How does a small protein hold on to a surface that offers both bare backbone and greasy side chains? This site posed both problems: exposed strand edges called for hydrogen-bond partners, while the neighboring helical face mixed aromatic and aliphatic groups with charged ones. The target was a formyl transferase N-terminal domain-containing protein from Thalassobaculaceae, and the binder was a 63-residue miniprotein. Every structure and outcome here came from computation, and none was measured.

The target: MIAVPGKEALDRLYATFDEGSPFPGRLIGFVTDVIVPIGYLKATRLAPVNFHPGPPEYPGLRAIEFAHRERARSYGVTAHAMTLPVDSGQIIGVNRFPVPAGTTDDTLRFQTWRAAYALLLHLLPVLASDAAPTPVGAEWAERVCTDAAWRTLPGET

The starting binder: MSEEEIERILTEIKKEALEILIILPKPMNKKIKKEIIKEVIKVLEKIFGKDPELEEALKKVLE

In the starting model, binder residues 19 to 23 ran between two stretches of target backbone, hydrogen-bonding to both, while the binder's three helices lay against the target's helical face. Each design made its swaps in the running best and was compared with it.

## Design 1: positions 17 and 22

We begin with tryptophan in place of both Ala17 and Ile22, a pair predicted to reduce affinity. Ala17 had rested on the target's Trp113, and Ile22, in the binder's strand, on the target's Val4, Leu13 and Phe23. The variant could not be placed confidently on the target. Crowding was plausible, though either swap could have caused it.

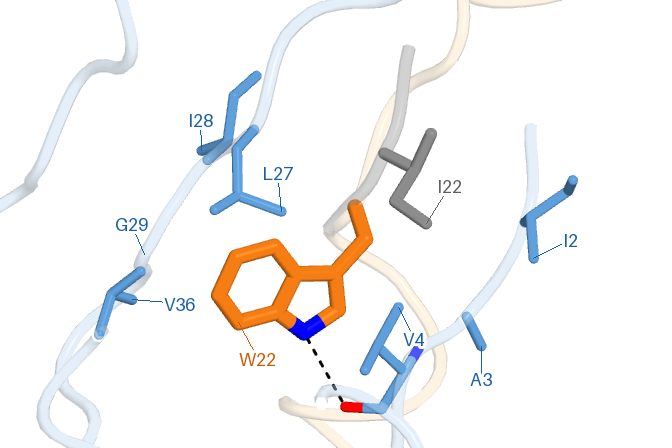
Tryptophan in place of Ile22 near the target's Ile2, Val4 and Leu27, with the old side chain gray, the new one orange and target residues blue. In every panel, a dashed line is a polar contact in that particular model; the text goes by what most predictions agree on, which may be fewer bonds.

## Design 2: positions 20 and 36

Once phenylalanine went in place of Ile20 and leucine in place of Ile36, the binder was predicted to bind more tightly. The strand's Phe20 kept the backbone hydrogen bond to the target's Val4 and the packing against its Val4, Leu10 and Val34, and also reached its Leu27, Gly29, Thr32 and Val36. Leu36, in the second helix, touched the target's Leu124 as before. The ring probably filled a largely hydrophobic pocket better, although neither swap was tested alone. This became the running best.

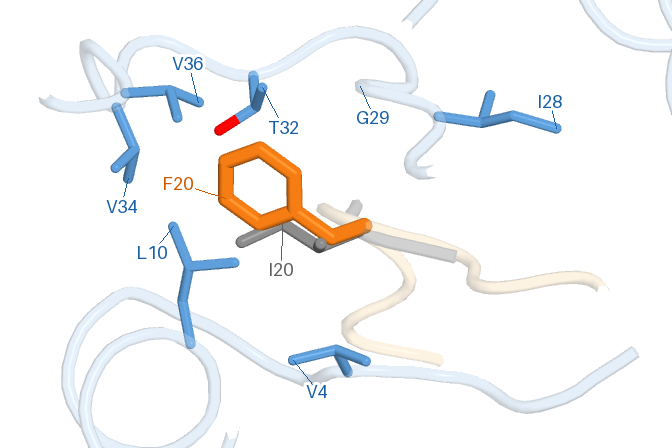
Phenylalanine in place of Ile20 among the target's Val4, Leu10, Val34 and Val36.

## Design 3: positions 14 and 27

For methionine in place of Lys14 and glutamate in place of Pro27, the computed effect on binding was strongly unfavorable. Neither original residue, in the first helix and a loop respectively, had touched the target consistently. No reliable complex emerged, and the contacts did not explain why.

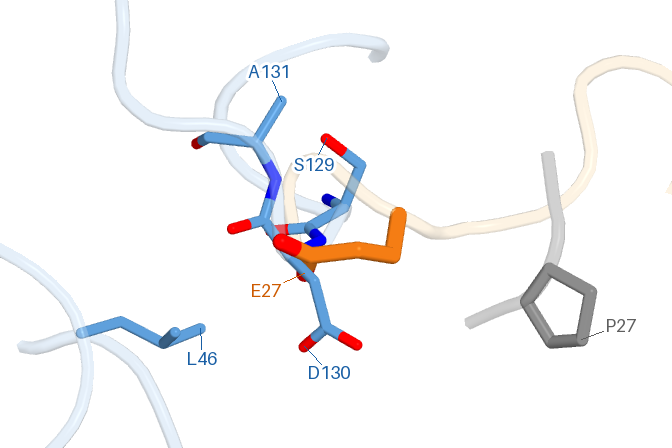
Glutamate in place of Pro27, laid onto the earlier design's pose, near the target's Leu46, Ser129 and Asp130.

## Design 4: position 29

After proline went in place of Asn29, the prediction showed a loss in affinity relative to the running best. This loop residue had no lasting contact to lose, yet the binder's placement became uncertain. Proline restricts the backbone and lacks an amide hydrogen, so it may have distorted the loop.

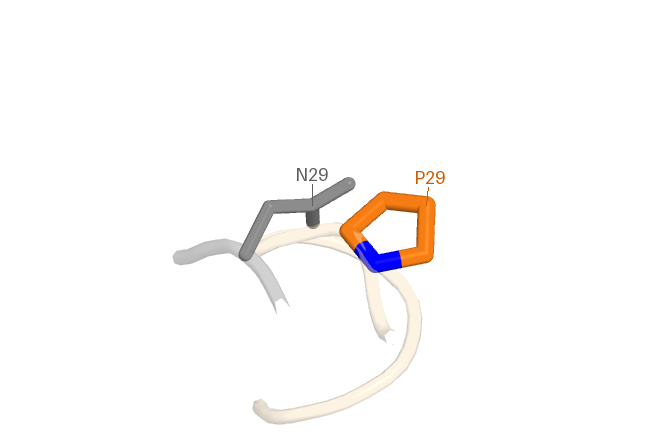
Proline in place of Asn29, with no target residue close enough to be drawn.

## Design 5: position 27

Glutamate in place of Pro27 was then evaluated alone, and the computed call was strongly unfavorable. The complex again became uncertain, so design 3's loss did not require the Lys14 swap. Perhaps proline had held the loop in shape, or glutamate was repelled by the target's nearby Asp130.

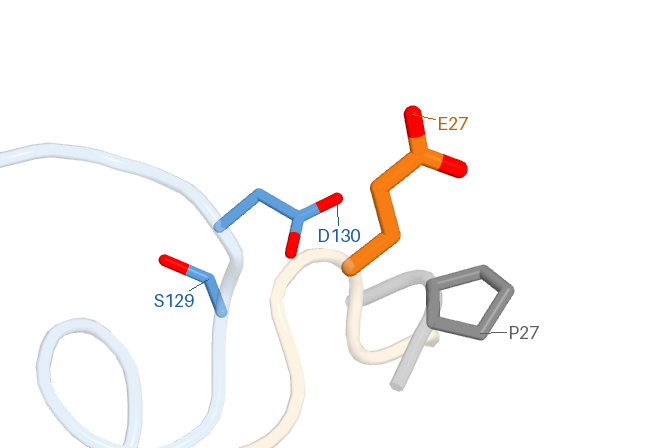
Glutamate in place of Pro27, laid onto the earlier design's pose, beside the target's Ser129 and Asp130.

## Design 6: positions 14 and 19

Carrying methionine in place of Lys14 and glutamine in place of Glu19, the binder was expected to attach much less firmly. Glu19, just before the strand, had hydrogen-bonded to the target's Thr32 and, through its backbone, to the target's Phe30. No dependable arrangement was found. Glutamine keeps the shape but drops the charge, which may have mattered, though the Lys14 swap clouded the reading.

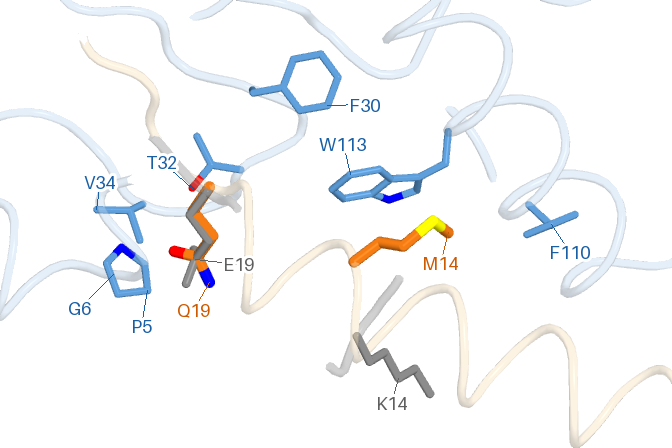
Glutamine in place of Glu19 and methionine in place of Lys14, with the target's Phe30, Thr32, Phe110 and Trp113.

## Design 7: position 48

Tyrosine in place of Phe48 was classified, by prediction, as sharply affinity-reducing. From the second helix, Phe48 had nestled among the target's Phe110, Trp113, Arg114 and Tyr117. A single added hydroxyl left the binding mode unresolved, suggesting that this aromatic cluster lacked room or a hydrogen-bond partner for it.

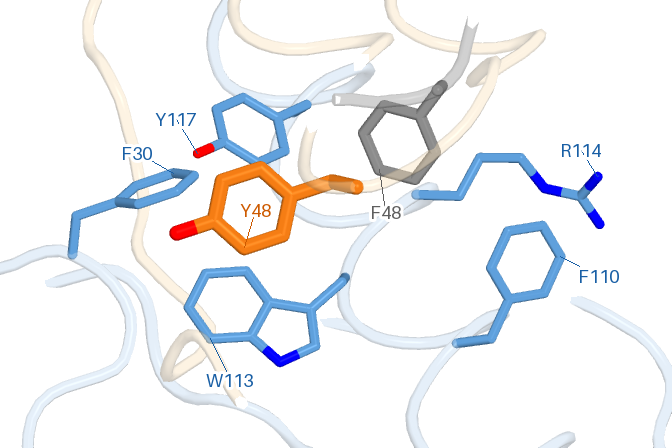
Tyrosine in place of Phe48, laid onto the earlier design's pose, among the target's Phe110, Trp113, Arg114 and Tyr117.

## Design 8: positions 10 and 39

With asparagine in place of Leu10 and tyrosine in place of Glu39, the modelled binder became weaker. Leu10, in the first helix, had lain against the target's Asp106, Arg109 and Phe110, while Glu39, in the second, only grazed the target's Met1. The new complex was uncertain. A short polar amide would cover Phe110 poorly, but the swaps could not be separated.

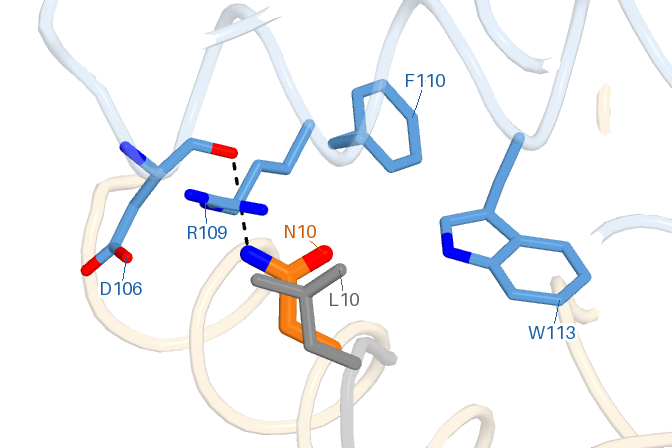
Asparagine in place of Leu10 near the target's Asp106, Arg109 and Phe110.

## Design 9: positions 19 and 20

For phenylalanine in place of Glu19 and alanine in place of Phe20, the predicted effect was very unfavorable. No trustworthy complex formed. A ring at 19 could not offer glutamate's side-chain hydrogen bonding, and a methyl at 20 would leave the pocket around the target's Val4 mostly empty. Either might have sufficed.

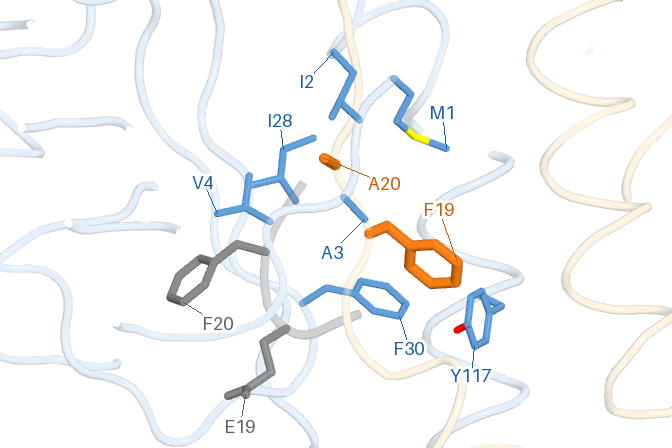
Alanine in place of Phe20 and phenylalanine in place of Glu19, laid onto the earlier design's pose, near the target's Val4, Ile28 and Phe30.

## Design 10: position 39

Leucine in place of Glu39 brought a large predicted loss in affinity relative to the running best. The binder no longer settled convincingly, which the faint contact with the target's Met1 hardly explained. In the starting model, however, Glu39 had hydrogen-bonded to that residue's backbone, something a leucine side chain cannot do.

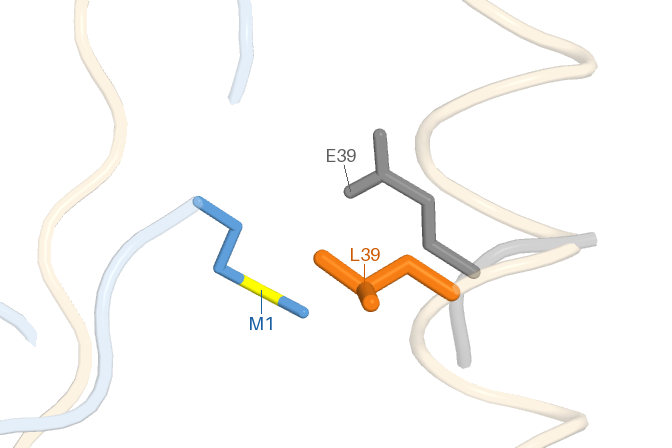
Leucine in place of Glu39 beside the target's Met1.

## Design 11: position 39

Lysine in place of Glu39 was evaluated next, and the computed call was unfavorable. Its placement was also uncertain, so a polar side chain was not enough. Taken with leucine and tyrosine, this suggested a preference for a carboxylate near the start of the target's chain.

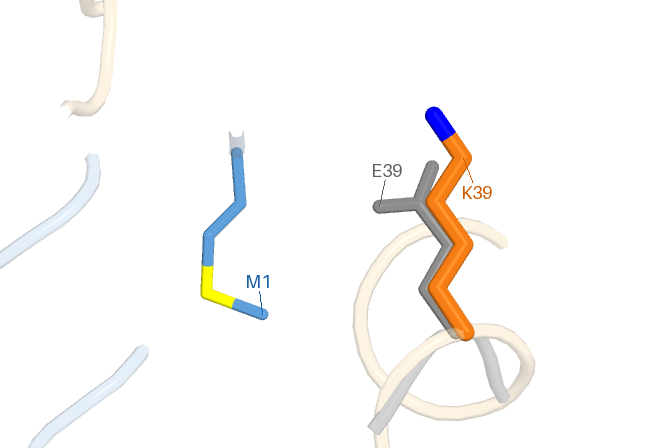
Lysine in place of Glu39 beside the target's Met1.

## Design 12: positions 10 and 21

Carrying phenylalanine in place of Leu10 and valine in place of Leu21, the binder was predicted to hold on far less firmly. In the strand, Leu21 had touched the target's Met1, Ala3 and Ile28. The variant had no clear binding mode. Valine may have fallen short of those partners, or the ring at 10 may have fitted badly against the target's Phe110.

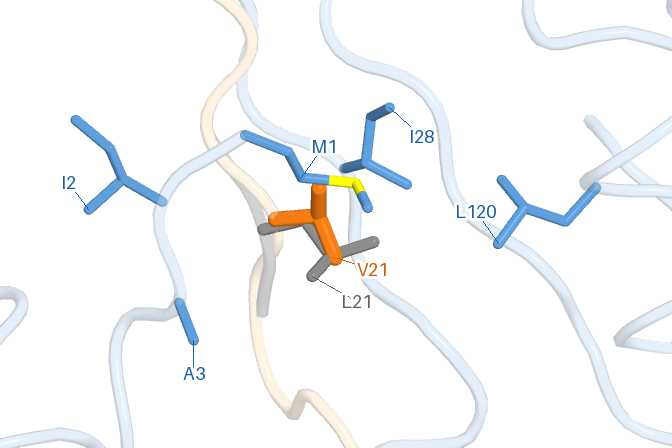
Valine in place of Leu21 near the target's Met1, Ala3 and Ile28.

## Design 13: positions 10 and 17

Isoleucine in place of Leu10, with serine in place of Ala17, was classed as affinity-reducing in the prediction. Ala17 had by then only brushed the target's Pro5, and the modelling could not place the variant reliably. Position 10 may have needed leucine's particular shape, but every swap there had come with a companion.

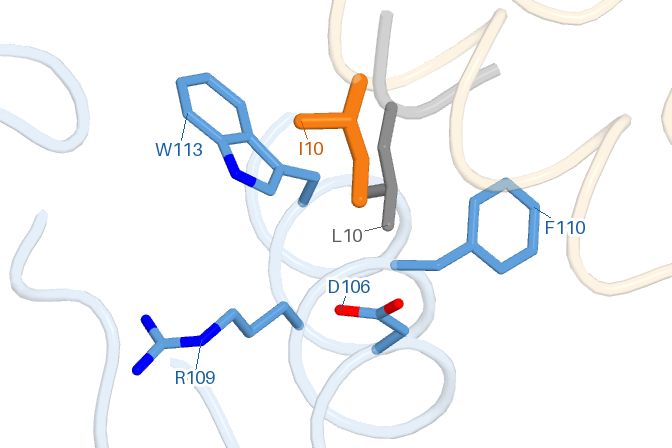
Isoleucine in place of Leu10 near the target's Asp106, Arg109 and Phe110.

## Design 14: position 22

Once phenylalanine went in place of Ile22, the binder became much weaker in the model. Ile22 had fitted among the target's Ile2, Val4, Leu13, Phe23 and Leu27, and no convincing complex survived its replacement. Together with the earlier tryptophan, this suggested a space too snug for an aromatic ring.

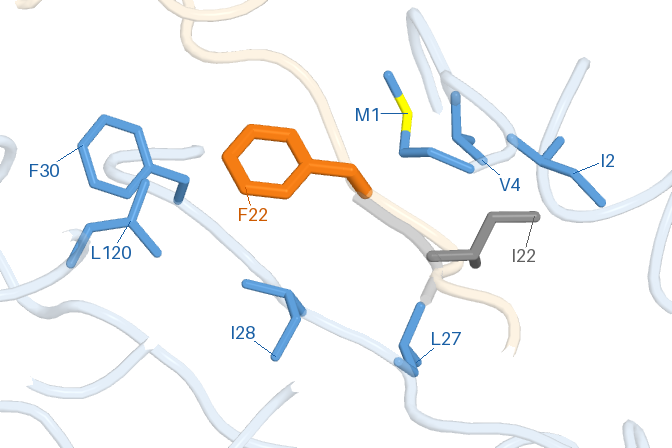
Phenylalanine in place of Ile22 near the target's Ile2, Val4 and Leu27.

## Design 15: positions 6 and 20

For phenylalanine in place of Ile6 and valine in place of Phe20, the expected effect on binding was strongly unfavorable. Ile6, in the first helix, had met the target's Asp106, Thr107 and Phe110. The variant's position was left in doubt. Valine probably underfilled the pocket at 20, though added bulk at 6 could also have contributed.

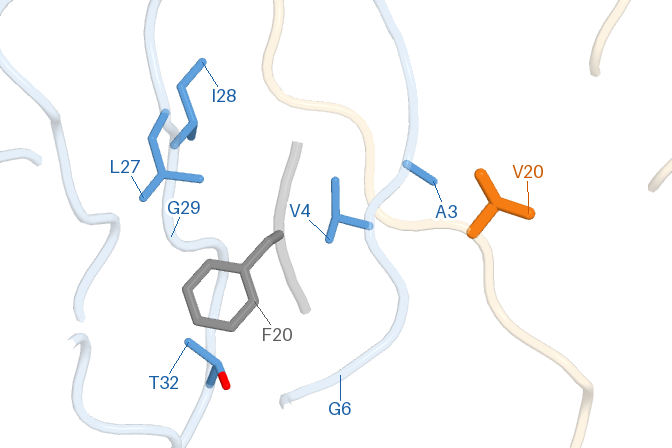
Valine in place of Phe20, laid onto the earlier design's pose, near the target's Val4, Leu27 and Thr32.

## Design 16: positions 7 and 44

After asparagine went in place of Glu7 and valine in place of Leu44, the binder showed a large predicted gain in affinity over the running best. Glu7 had put a negative charge near the target's Asp106, which neutral Asn7 merely brushed. Val44, in the second helix, kept contact with the target's Tyr117 but gave up its Leu121. Along that helix, the binder's Leu36, Glu39 and Val40 gained packing against the target's Ala128, Met1 and Leu120, respectively.

Relieved repulsion and a better-seated helix were both plausible, and neither was isolated. Both swaps were carried into the new running best.

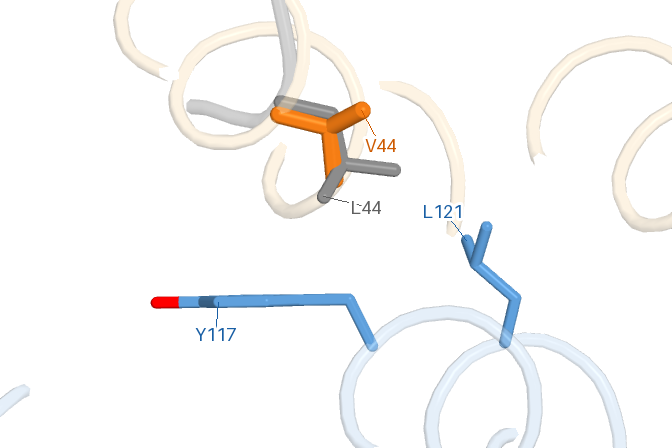
Valine in place of Leu44 beside the target's Tyr117 and Leu121.

## Design 17: positions 19 and 48

Glutamine in place of Glu19 and tyrosine in place of Phe48 were evaluated together, and the predicted verdict was strongly unfavorable. The old contacts at the target's Thr32 and aromatic cluster gave way to an uncertain complex. Tyr48 alone had cost heavily before, so this said little about glutamine.

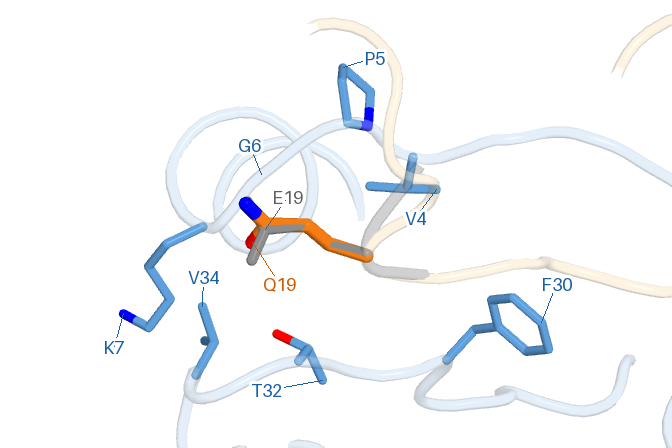
Glutamine in place of Glu19 near the target's Gly6, Phe30 and Thr32.

## Design 18: positions 20 and 43

Carrying tyrosine in place of Phe20 and leucine in place of Val43, the binder was expected to attach far less firmly. Tyr20 touched only the target's Val4 and lost the backbone hydrogen bond, and neighboring strand residues shed contacts too. In the second helix, Leu43 lost valine's contact with the target's Tyr117. The pocket at 20 may have rejected a hydroxyl, although the swap at 43 could have shared the blame.

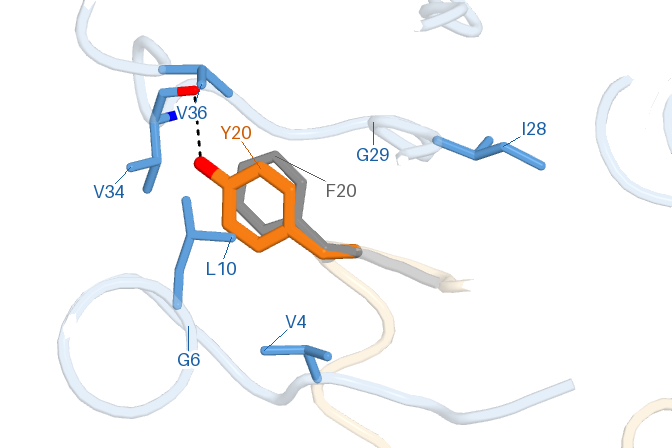
Tyrosine in place of Phe20 near the target's Val4, Leu10, Val34 and Val36.

## Design 19: position 53

Threonine in place of Glu53 was classified, by prediction, as affinity-enhancing. In the third helix, Thr53 still rested on the target's Arg114 but gave up glutamate's salt bridge, so the contacts did not explain the gain. The binder's Asp51 also paired with that arginine, perhaps making a second acid dispensable. The swap was kept.

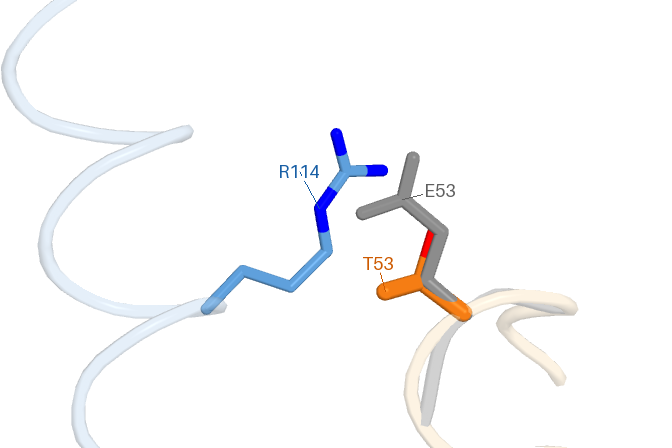
Threonine in place of Glu53 beside the target's Arg114.

## What the target asked for

Design 19 was the overall best, with a confidently modelled interface and far better predicted binding than the start. It carried Asn7, Phe20, Leu36, Val44 and Thr53.

The final binder: MSEEEINRILTEIKKEALEFLIILPKPMNKKIKKELIKEVIKVVEKIFGKDPTLEEALKKVLE

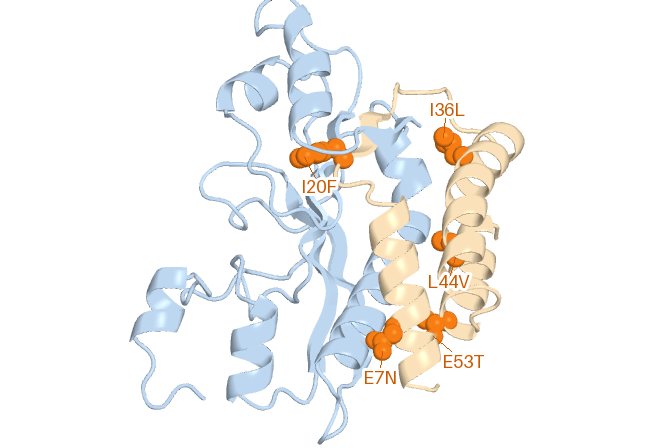
The whole final complex, target pale blue and binder pale orange, with side chains that differ from the start as orange spheres.

The predictions favored a binder strand hydrogen-bonded to target backbone on both sides, with hydrophobic side chains sized to each space: phenylalanine at 20, leucine at 21 and isoleucine at 22 and 23. On the helical face, they favored aliphatic residues at binder positions 6 and 10 against the target's Phe110, phenylalanine at 48 in the aromatic cluster, and valines at 43 and 44 against the target's Tyr117.

At the binder's polar positions, they favored glutamate at 39 and probably 19, and neutral asparagine at 7 near the target's Asp106. Beside the target's Arg114, they favored threonine at 53, with Asp51 supplying the salt bridge.

The clearest things to avoid, each computed as a lone swap, were a ring at 22, a hydroxyl on the ring at 48, leucine or lisine-like replacements for the acid at 39, and glutamate at 27 or proline at 29 in the loop. Smaller or hydroxylated side chains at 20 also fared badly, though that evidence, like the support for positions 6, 7, 10, 19, 21, 43 and 44, came only from paired swaps.